# Side-chain swaps in a minibinder against a HigB family toxin

The target was a bacterial HigB family toxin from a type II toxin-antitoxin system.

Target sequence: MRRIITRKRLREYAENHPRAKASLLHWEKTTLAASWRTPADLKQSFNDVDAVEVASGHTIYVFNIERNAHRLIAAIHFNMGMVFVLRILTHREYDQGNWKENL

Starting binder sequence: SRKKRVKLFKRILGKEVKDEDDIIKLGRELIEKLKKGEISPKDFVEVIENLDDKDAEEVFKEFLNQ

All structures and binding outcomes described here were computed, and none was measured.

Trial 1. Judged against the reference (the best design so far, initially the starting binder), the Asp53Glu variant's predicted hold on the target was neither firmer nor looser. Asp53, on the binder's fourth helix, formed a salt bridge with target Arg9. The longer glutamate kept that bridge and also rested against the arginine, suggesting that either acid could serve. The swap was not retained.

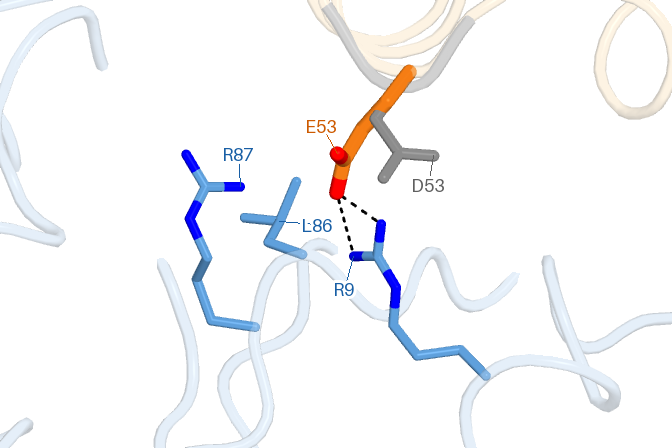
Asp53Glu near target Arg9, Leu86 and Arg87, with the old side chain in gray, the new one in orange and target residues in blue. Dashes in these pictures mark polar contacts in a single prediction; a bond that most other predictions lack is treated as absent in the text.

Trial 2. Phe63Thr and Leu64Ser were modeled together, and they appeared to impair binding severely. On the fourth helix, Phe63 had lain against target His77, Met80 and Met82, and Leu64 against target His58 and His77. The variant had no reliable placement on the target. Small hydroxyl-bearing side chains probably could not replace so much nonpolar surface, although neither swap could be singled out.

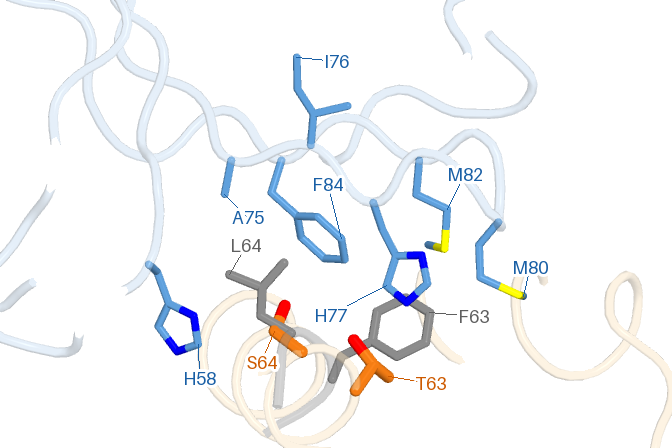
Phe63Thr and Leu64Ser near target His58, His77, Met80 and Met82.

Trial 3. Predicted affinity following Pro41Ala and Glu49Pro turned out lower. Both sites lay in the binder's third helix, where Pro41 had only grazed target Arg2 and Met82, and Glu49 had leaned on target Thr6. No dependable complex emerged. Proline lacks a backbone NH and may have disturbed the helix at position 49, but its effect was not isolated.

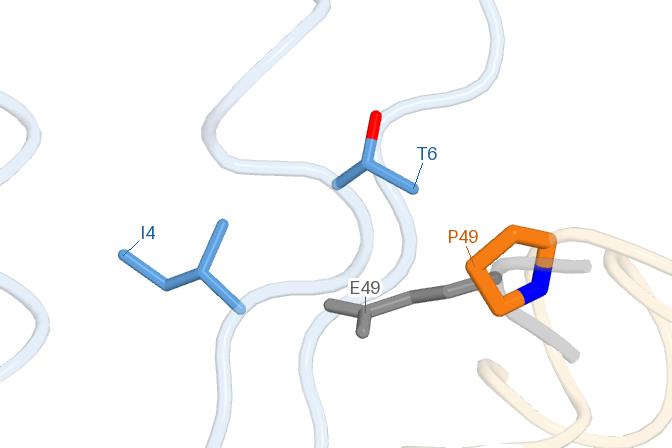
Glu49Pro, overlaid on the earlier design's pose, near target Ile4 and Thr6.

Trial 4. Computed binding, given Phe63Asp, dropped steeply. The ring that had covered target His77, Met80 and Met82 gave way to a short, charged side chain, and the binder's position became uncertain. Burying a carboxylate beside methionines would probably cost more in lost hydration than it could repay.

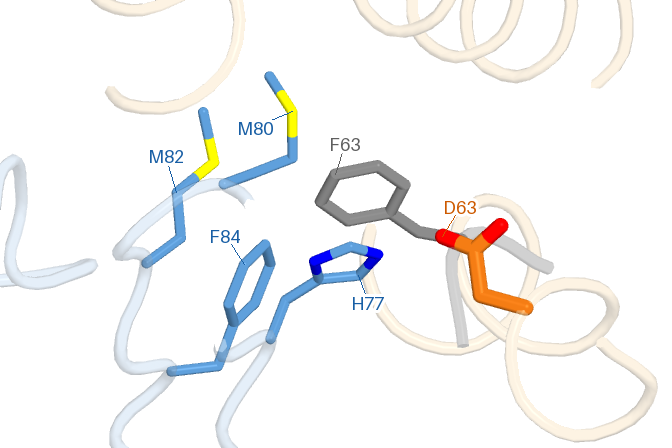
Phe63Asp, overlaid on the earlier design's pose, near target His77, Met80 and Met82.

Trial 5. Beside the reference, the variant carrying Glu49Arg and Phe63Tyr had a far looser predicted hold. One swap reversed the binder's charge next to target Thr6, and the other added a hydroxyl to the ring facing target Met80 and Met82. Either could have been unfavorable, and without a trustworthy model of the complex the contacts could not distinguish them.

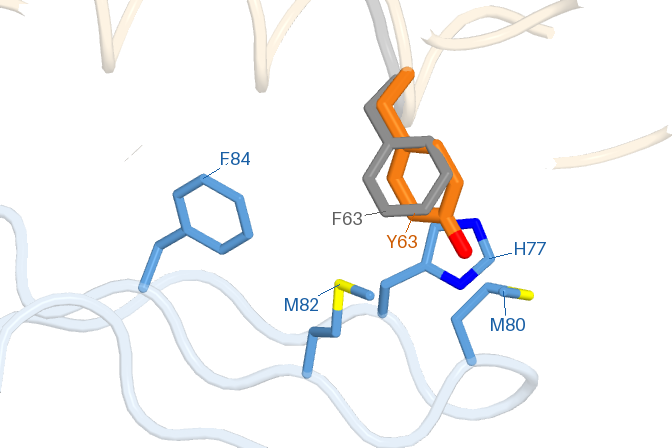
Phe63Tyr, overlaid on the earlier design's pose, near target His77, Met80 and Met82.

Trial 6. Modeled as a pair, Arg5Trp and Phe63Met appeared to leave binding essentially unaffected. Position 5, in the binder's first helix, made no lasting target contact with either residue. Met63 met target His77, Met80 and Met82 as the phenylalanine had, and binder Phe44 gained contact with target Ile5. A sizable nonpolar chain thus seemed able to stand in for the ring. Neither swap was kept.

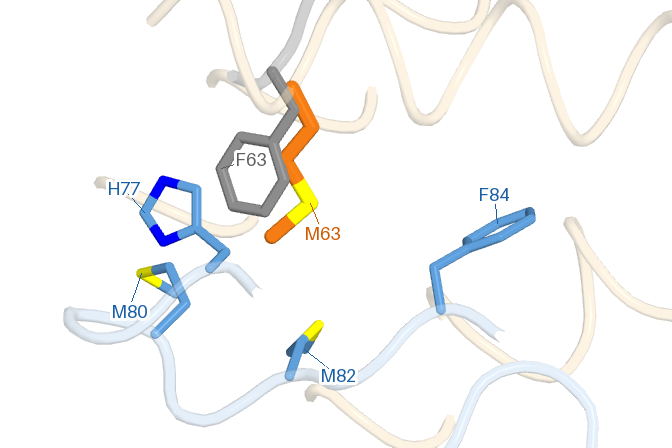
Phe63Met near target His77, Met80 and Met82.

Trial 7. Affinity following Leu34Phe was predicted to be much lower. Leu34 had reached from the binder's second helix to target Met80, whereas the variant could not be positioned with confidence. Since both residues are hydrophobic, the likelier problem was shape, with a broad, rigid ring crowding either the interface or the binder's own helices.

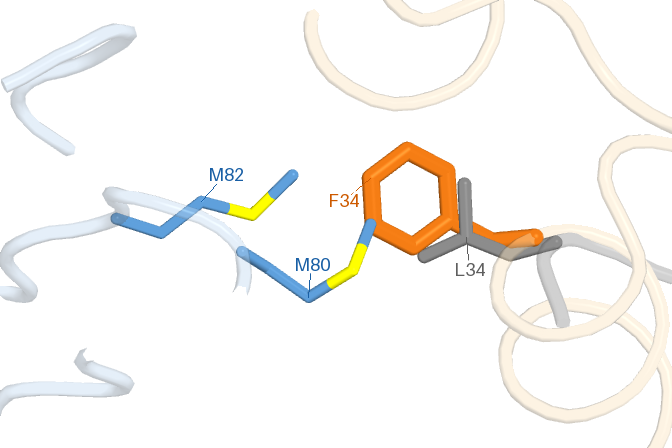
Leu34Phe, overlaid on the earlier design's pose, near target Met80 and Met82.

Trial 8. With Ile48Thr, predicted binding dropped. Ile48, on the third helix, had nestled against Ile5 in a target strand, and the variant's binding mode was uncertain. Threonine kept the branching of isoleucine but was smaller and more polar, and probably made a poorer partner for that hydrocarbon surface.

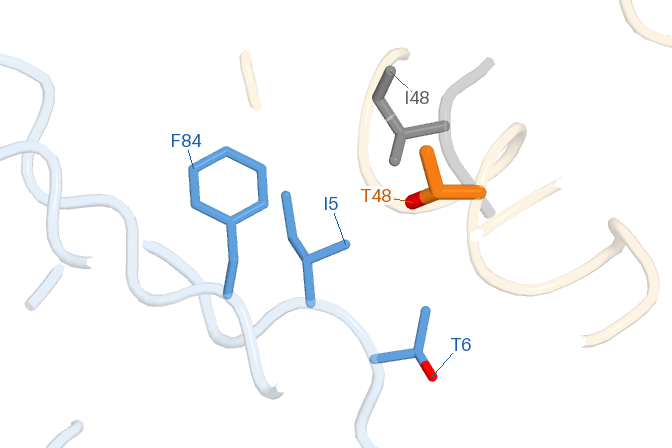
Ile48Thr near target Ile5, Thr6 and Phe84.

Trial 9. Relative to the reference, the Phe63His variant's modeled grip was much looser. No credible arrangement replaced the phenylalanine's contacts with target His77, Met80 and Met82. Histidine still offered an aromatic ring, so its polar nitrogens were the probable liability beside the methionines.

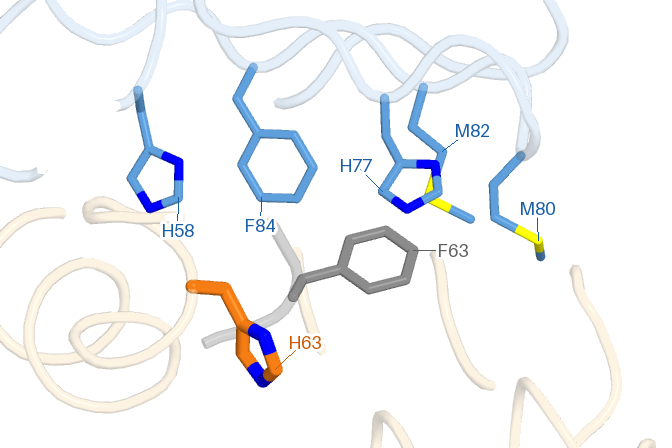
Phe63His, overlaid on the earlier design's pose, near target His77, Met80 and Met82.

Trial 10. The swap modeled here was Lys61Phe, and it appeared to enhance binding greatly. Lys61, on the fourth helix, had hydrogen-bonded to the backbone of target Asn102. The phenylalanine gave up that bond and settled against target His58, Leu86 and Leu103, while its binder neighbor Phe60 gained contacts with target Ile5 and Met82. Covering a largely hydrophobic patch was apparently worth more than a hydrogen bond for which water could compete. This variant became the reference.

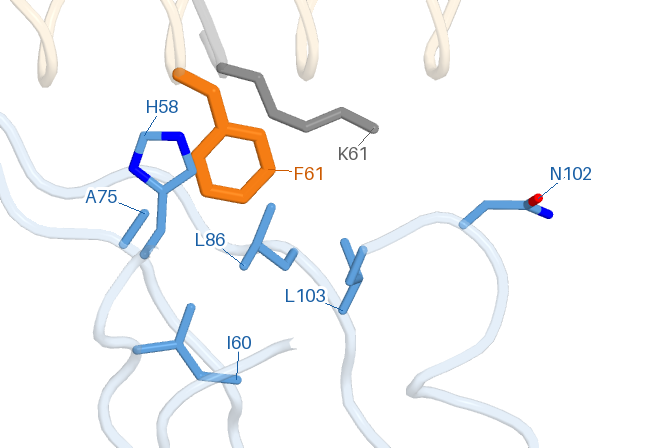
Lys61Phe near target His58, Leu86, Asn102 and Leu103.

Trial 11. Computed affinity after Phe63Ala turned out lower than that of the new reference. The ring's packing against target His77, Met80 and Met82 disappeared, and Ala63 made only a backbone hydrogen bond to His77. Alanine brought no polar side chain to the site, but it was presumably too small to fill it.

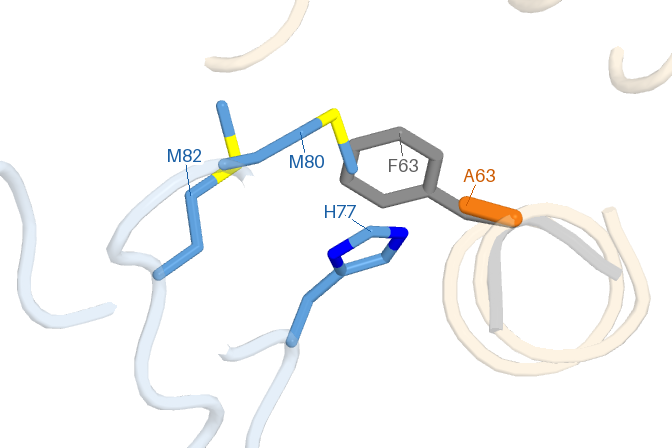
Phe63Ala near target His77, Met80 and Met82.

Trial 12. Given Lys42Arg and Phe63Tyr, predicted binding fell sharply. Position 42, on the third helix, merely brushed target Arg3 before and after. Tyr63 stayed against target His77 and Met80 but lost Met82, as did binder Val45, while binder Glu49 gained contact with target Thr6. The losses around Met82 pointed toward the tyrosine, although this pairing could not establish it.

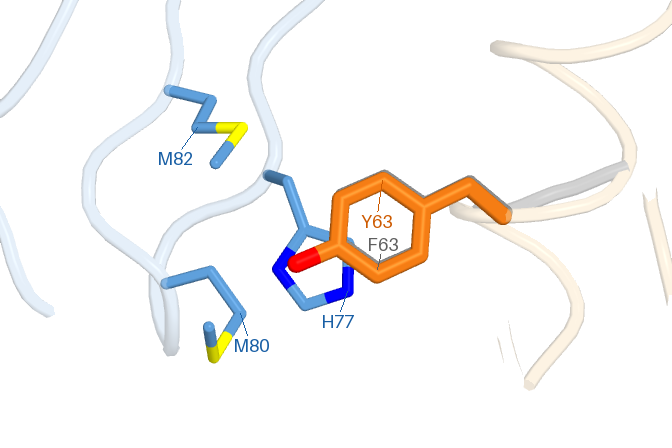
Phe63Tyr near target His77, Met80 and Met82.

Trial 13. Compared with the reference, the Glu57Ile variant was expected to hold the target about as firmly. Glu57, on the fourth helix, had lain against target Phe84 and Leu86 and formed a salt bridge with target Arg87. Isoleucine kept the packing and added target Leu103, while binder Asp53 took over the bridge. Elsewhere, binder Phe61 lost target Leu86, binder Glu49 met target Thr6, and the backbone of binder Phe63 hydrogen-bonded to target His77. Gains and losses seemed to cancel, and Glu57 stayed.

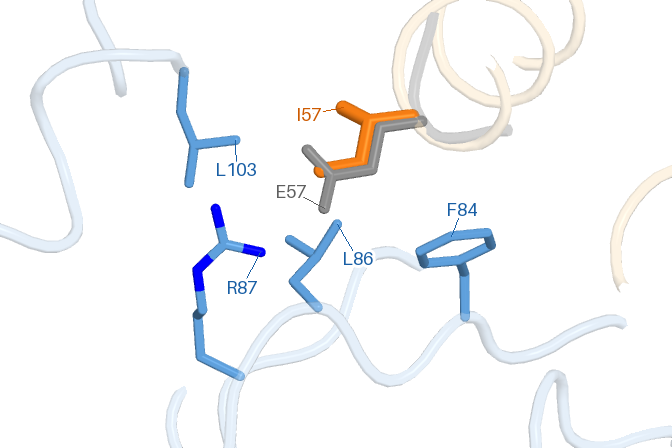
Glu57Ile near target Phe84, Leu86, Arg87 and Leu103.

Trial 14. Ile39Val, when modeled, appeared to leave binding much as it was. Neither residue made persistent contact with the target from this binder loop, so removing a methylene group plausibly mattered little. The reference was unchanged.

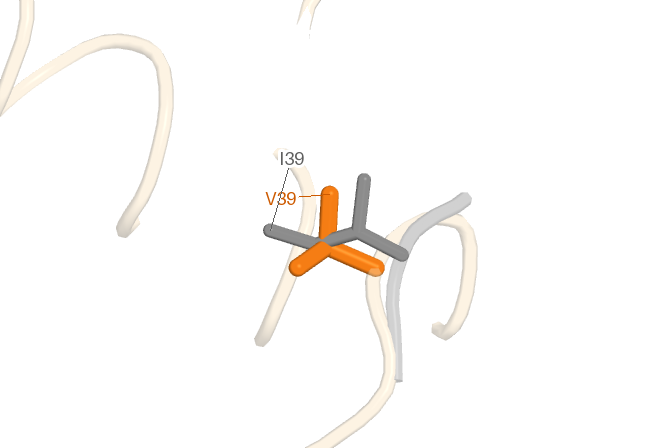
Ile39Val, with no target residue close enough to be drawn.

Trial 15. Predicted affinity following Phe63Tyr alone turned out far lower. The tyrosine again touched target His77 and Met80 without retaining Met82. The added hydroxyl was therefore sufficient for a large loss, perhaps because the site could accommodate neither its polarity nor its extra length. It could also have accounted for the earlier pairs containing tyrosine, leaving the effects of Glu49Arg and Lys42Arg unknown.

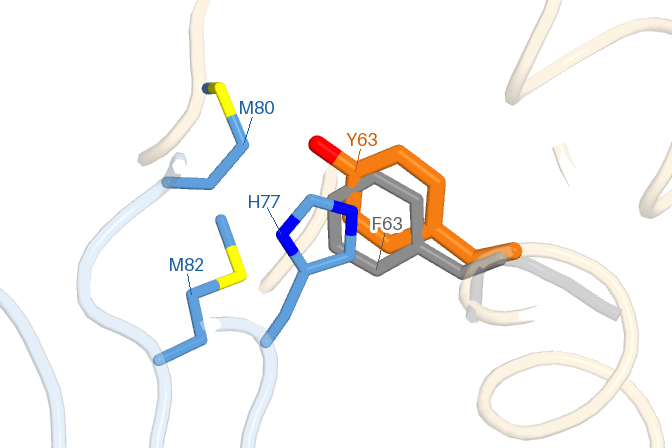
Phe63Tyr near target His77, Met80 and Met82.

Trial 16. Modeled binding, given Glu49Val and Phe61Thr, dropped heavily. Binder Glu49 had only skimmed target Ile5 and Thr6, whereas Phe61 had covered target His58, Leu86 and Leu103. The variant found no convincing placement. Loss of the ring was the likelier cause in view of trial 10, but the valine could have contributed.

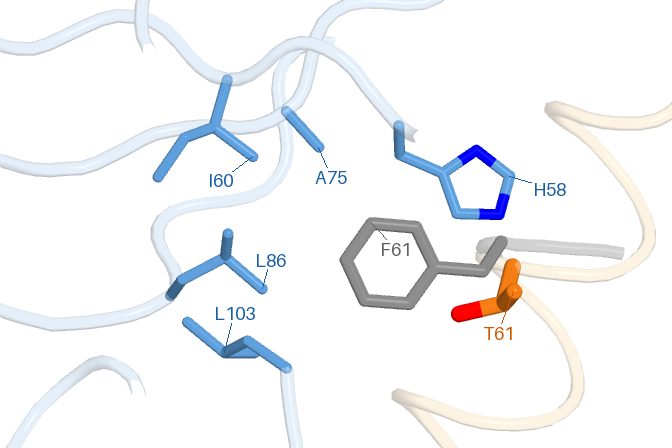
Phe61Thr, overlaid on the earlier design's pose, near target His58, Leu86 and Leu103.

Trial 17. Set against the reference, the Leu64Phe variant's computed hold was far looser. Leu64 had rested on target His77. The ring reached target His58 and Ile76 as well, and binder Phe61 gained target Ala75. These added contacts did not explain the decline, though the extra bulk may have strained the fit.

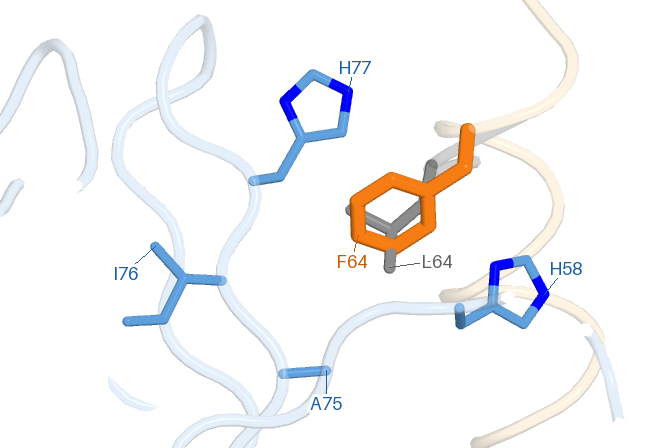
Leu64Phe near target His58, Ile76 and His77.

Trial 18. Ile12Ala and Ile48Leu, modeled together, appeared to enhance binding. Position 12, in the binder's first helix, stayed clear of steady target contact. Leu48 lay against target Ile5 and Phe84 just as Ile48 had, and binder Glu49 gained contact with target Thr6. So small a change in contacts left the gain largely unexplained. Leucine and alanine both favor helices more than isoleucine does, which may have helped, but neither swap could be credited alone. Both entered the reference.

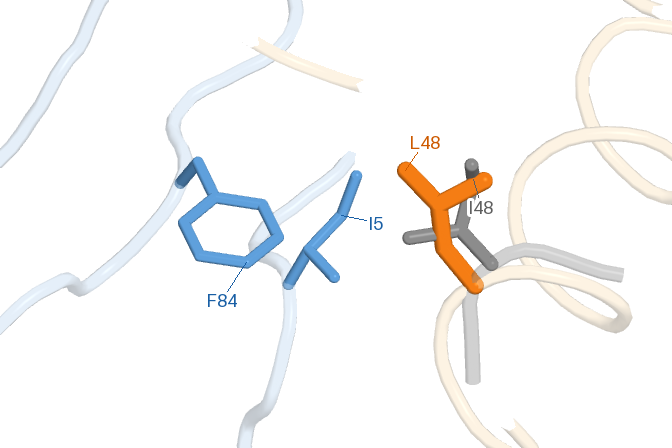
Ile48Leu near target Ile5 and Phe84.

Trial 19. After Glu20Asp, predicted affinity turned out lower. This binder loop position had no sustained target contact with either acid. Elsewhere, binder Pro41 gained target Met82 and binder Phe61 lost target Ile60. Any effect was presumably indirect, and the contacts gave no clear mechanism. The swap was discarded.

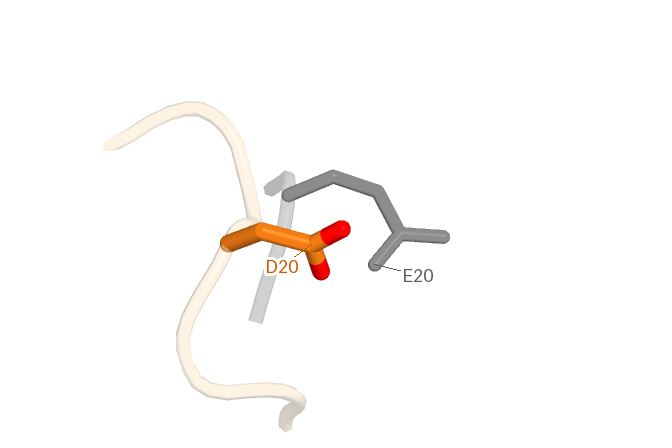
Glu20Asp, with the old binder overlaid on the new pose and no target residue close enough to be drawn.

The best design was that of trial 18, which carried Ile12Ala, Ile48Leu and Lys61Phe. It had a confidently modeled interface and was predicted to bind far better than the starting binder.

Final binder sequence: SRKKRVKLFKRALGKEVKDEDDIIKLGRELIEKLKKGEISPKDFVEVLENLDDKDAEEVFFEFLNQ

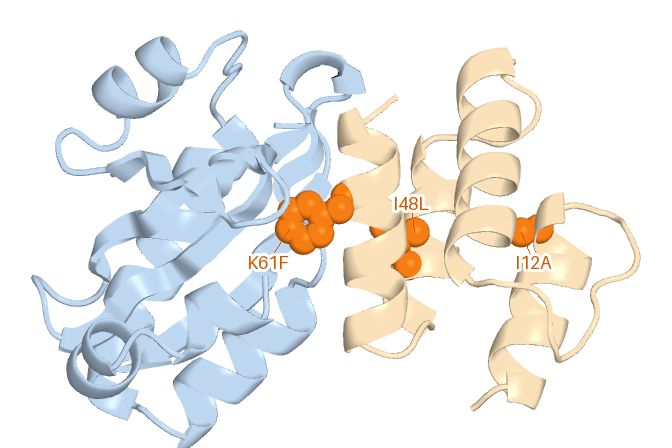
The final complex, with the target in pale blue, the binder in pale orange and side chains that differ from the start as orange spheres.

For this target, the predictions favored closely fitted nonpolar side chains, chiefly on the binder's third and fourth helices. The clearest gain came from phenylalanine at binder position 61, which in the final model covered target His58, Ile60, Leu86 and Leu103. Position 63 called for a large nonpolar group against target His77, Met80 and Met82. Phenylalanine served, as apparently did methionine, whereas alanine, aspartate, histidine and tyrosine did not. Position 48 suited leucine or isoleucine against target Ile5 and Phe84. Binder Phe44, Val45, Ala56 and Phe60 completed the hydrophobic face but were never varied.

Polar contacts looked more adaptable where they were tested. Either acid at binder position 53 paired with target Arg9, and Glu57 could trade its bridge to target Arg87 for nonpolar packing. Binder Asn65 hydrogen-bonded to target His58 but went untested. The predictions argued against polar side chains at positions 48 and 63, against enlarging Leu34 or Leu64 to phenylalanine, against shortening Glu20 and, more tentatively, against proline at position 49.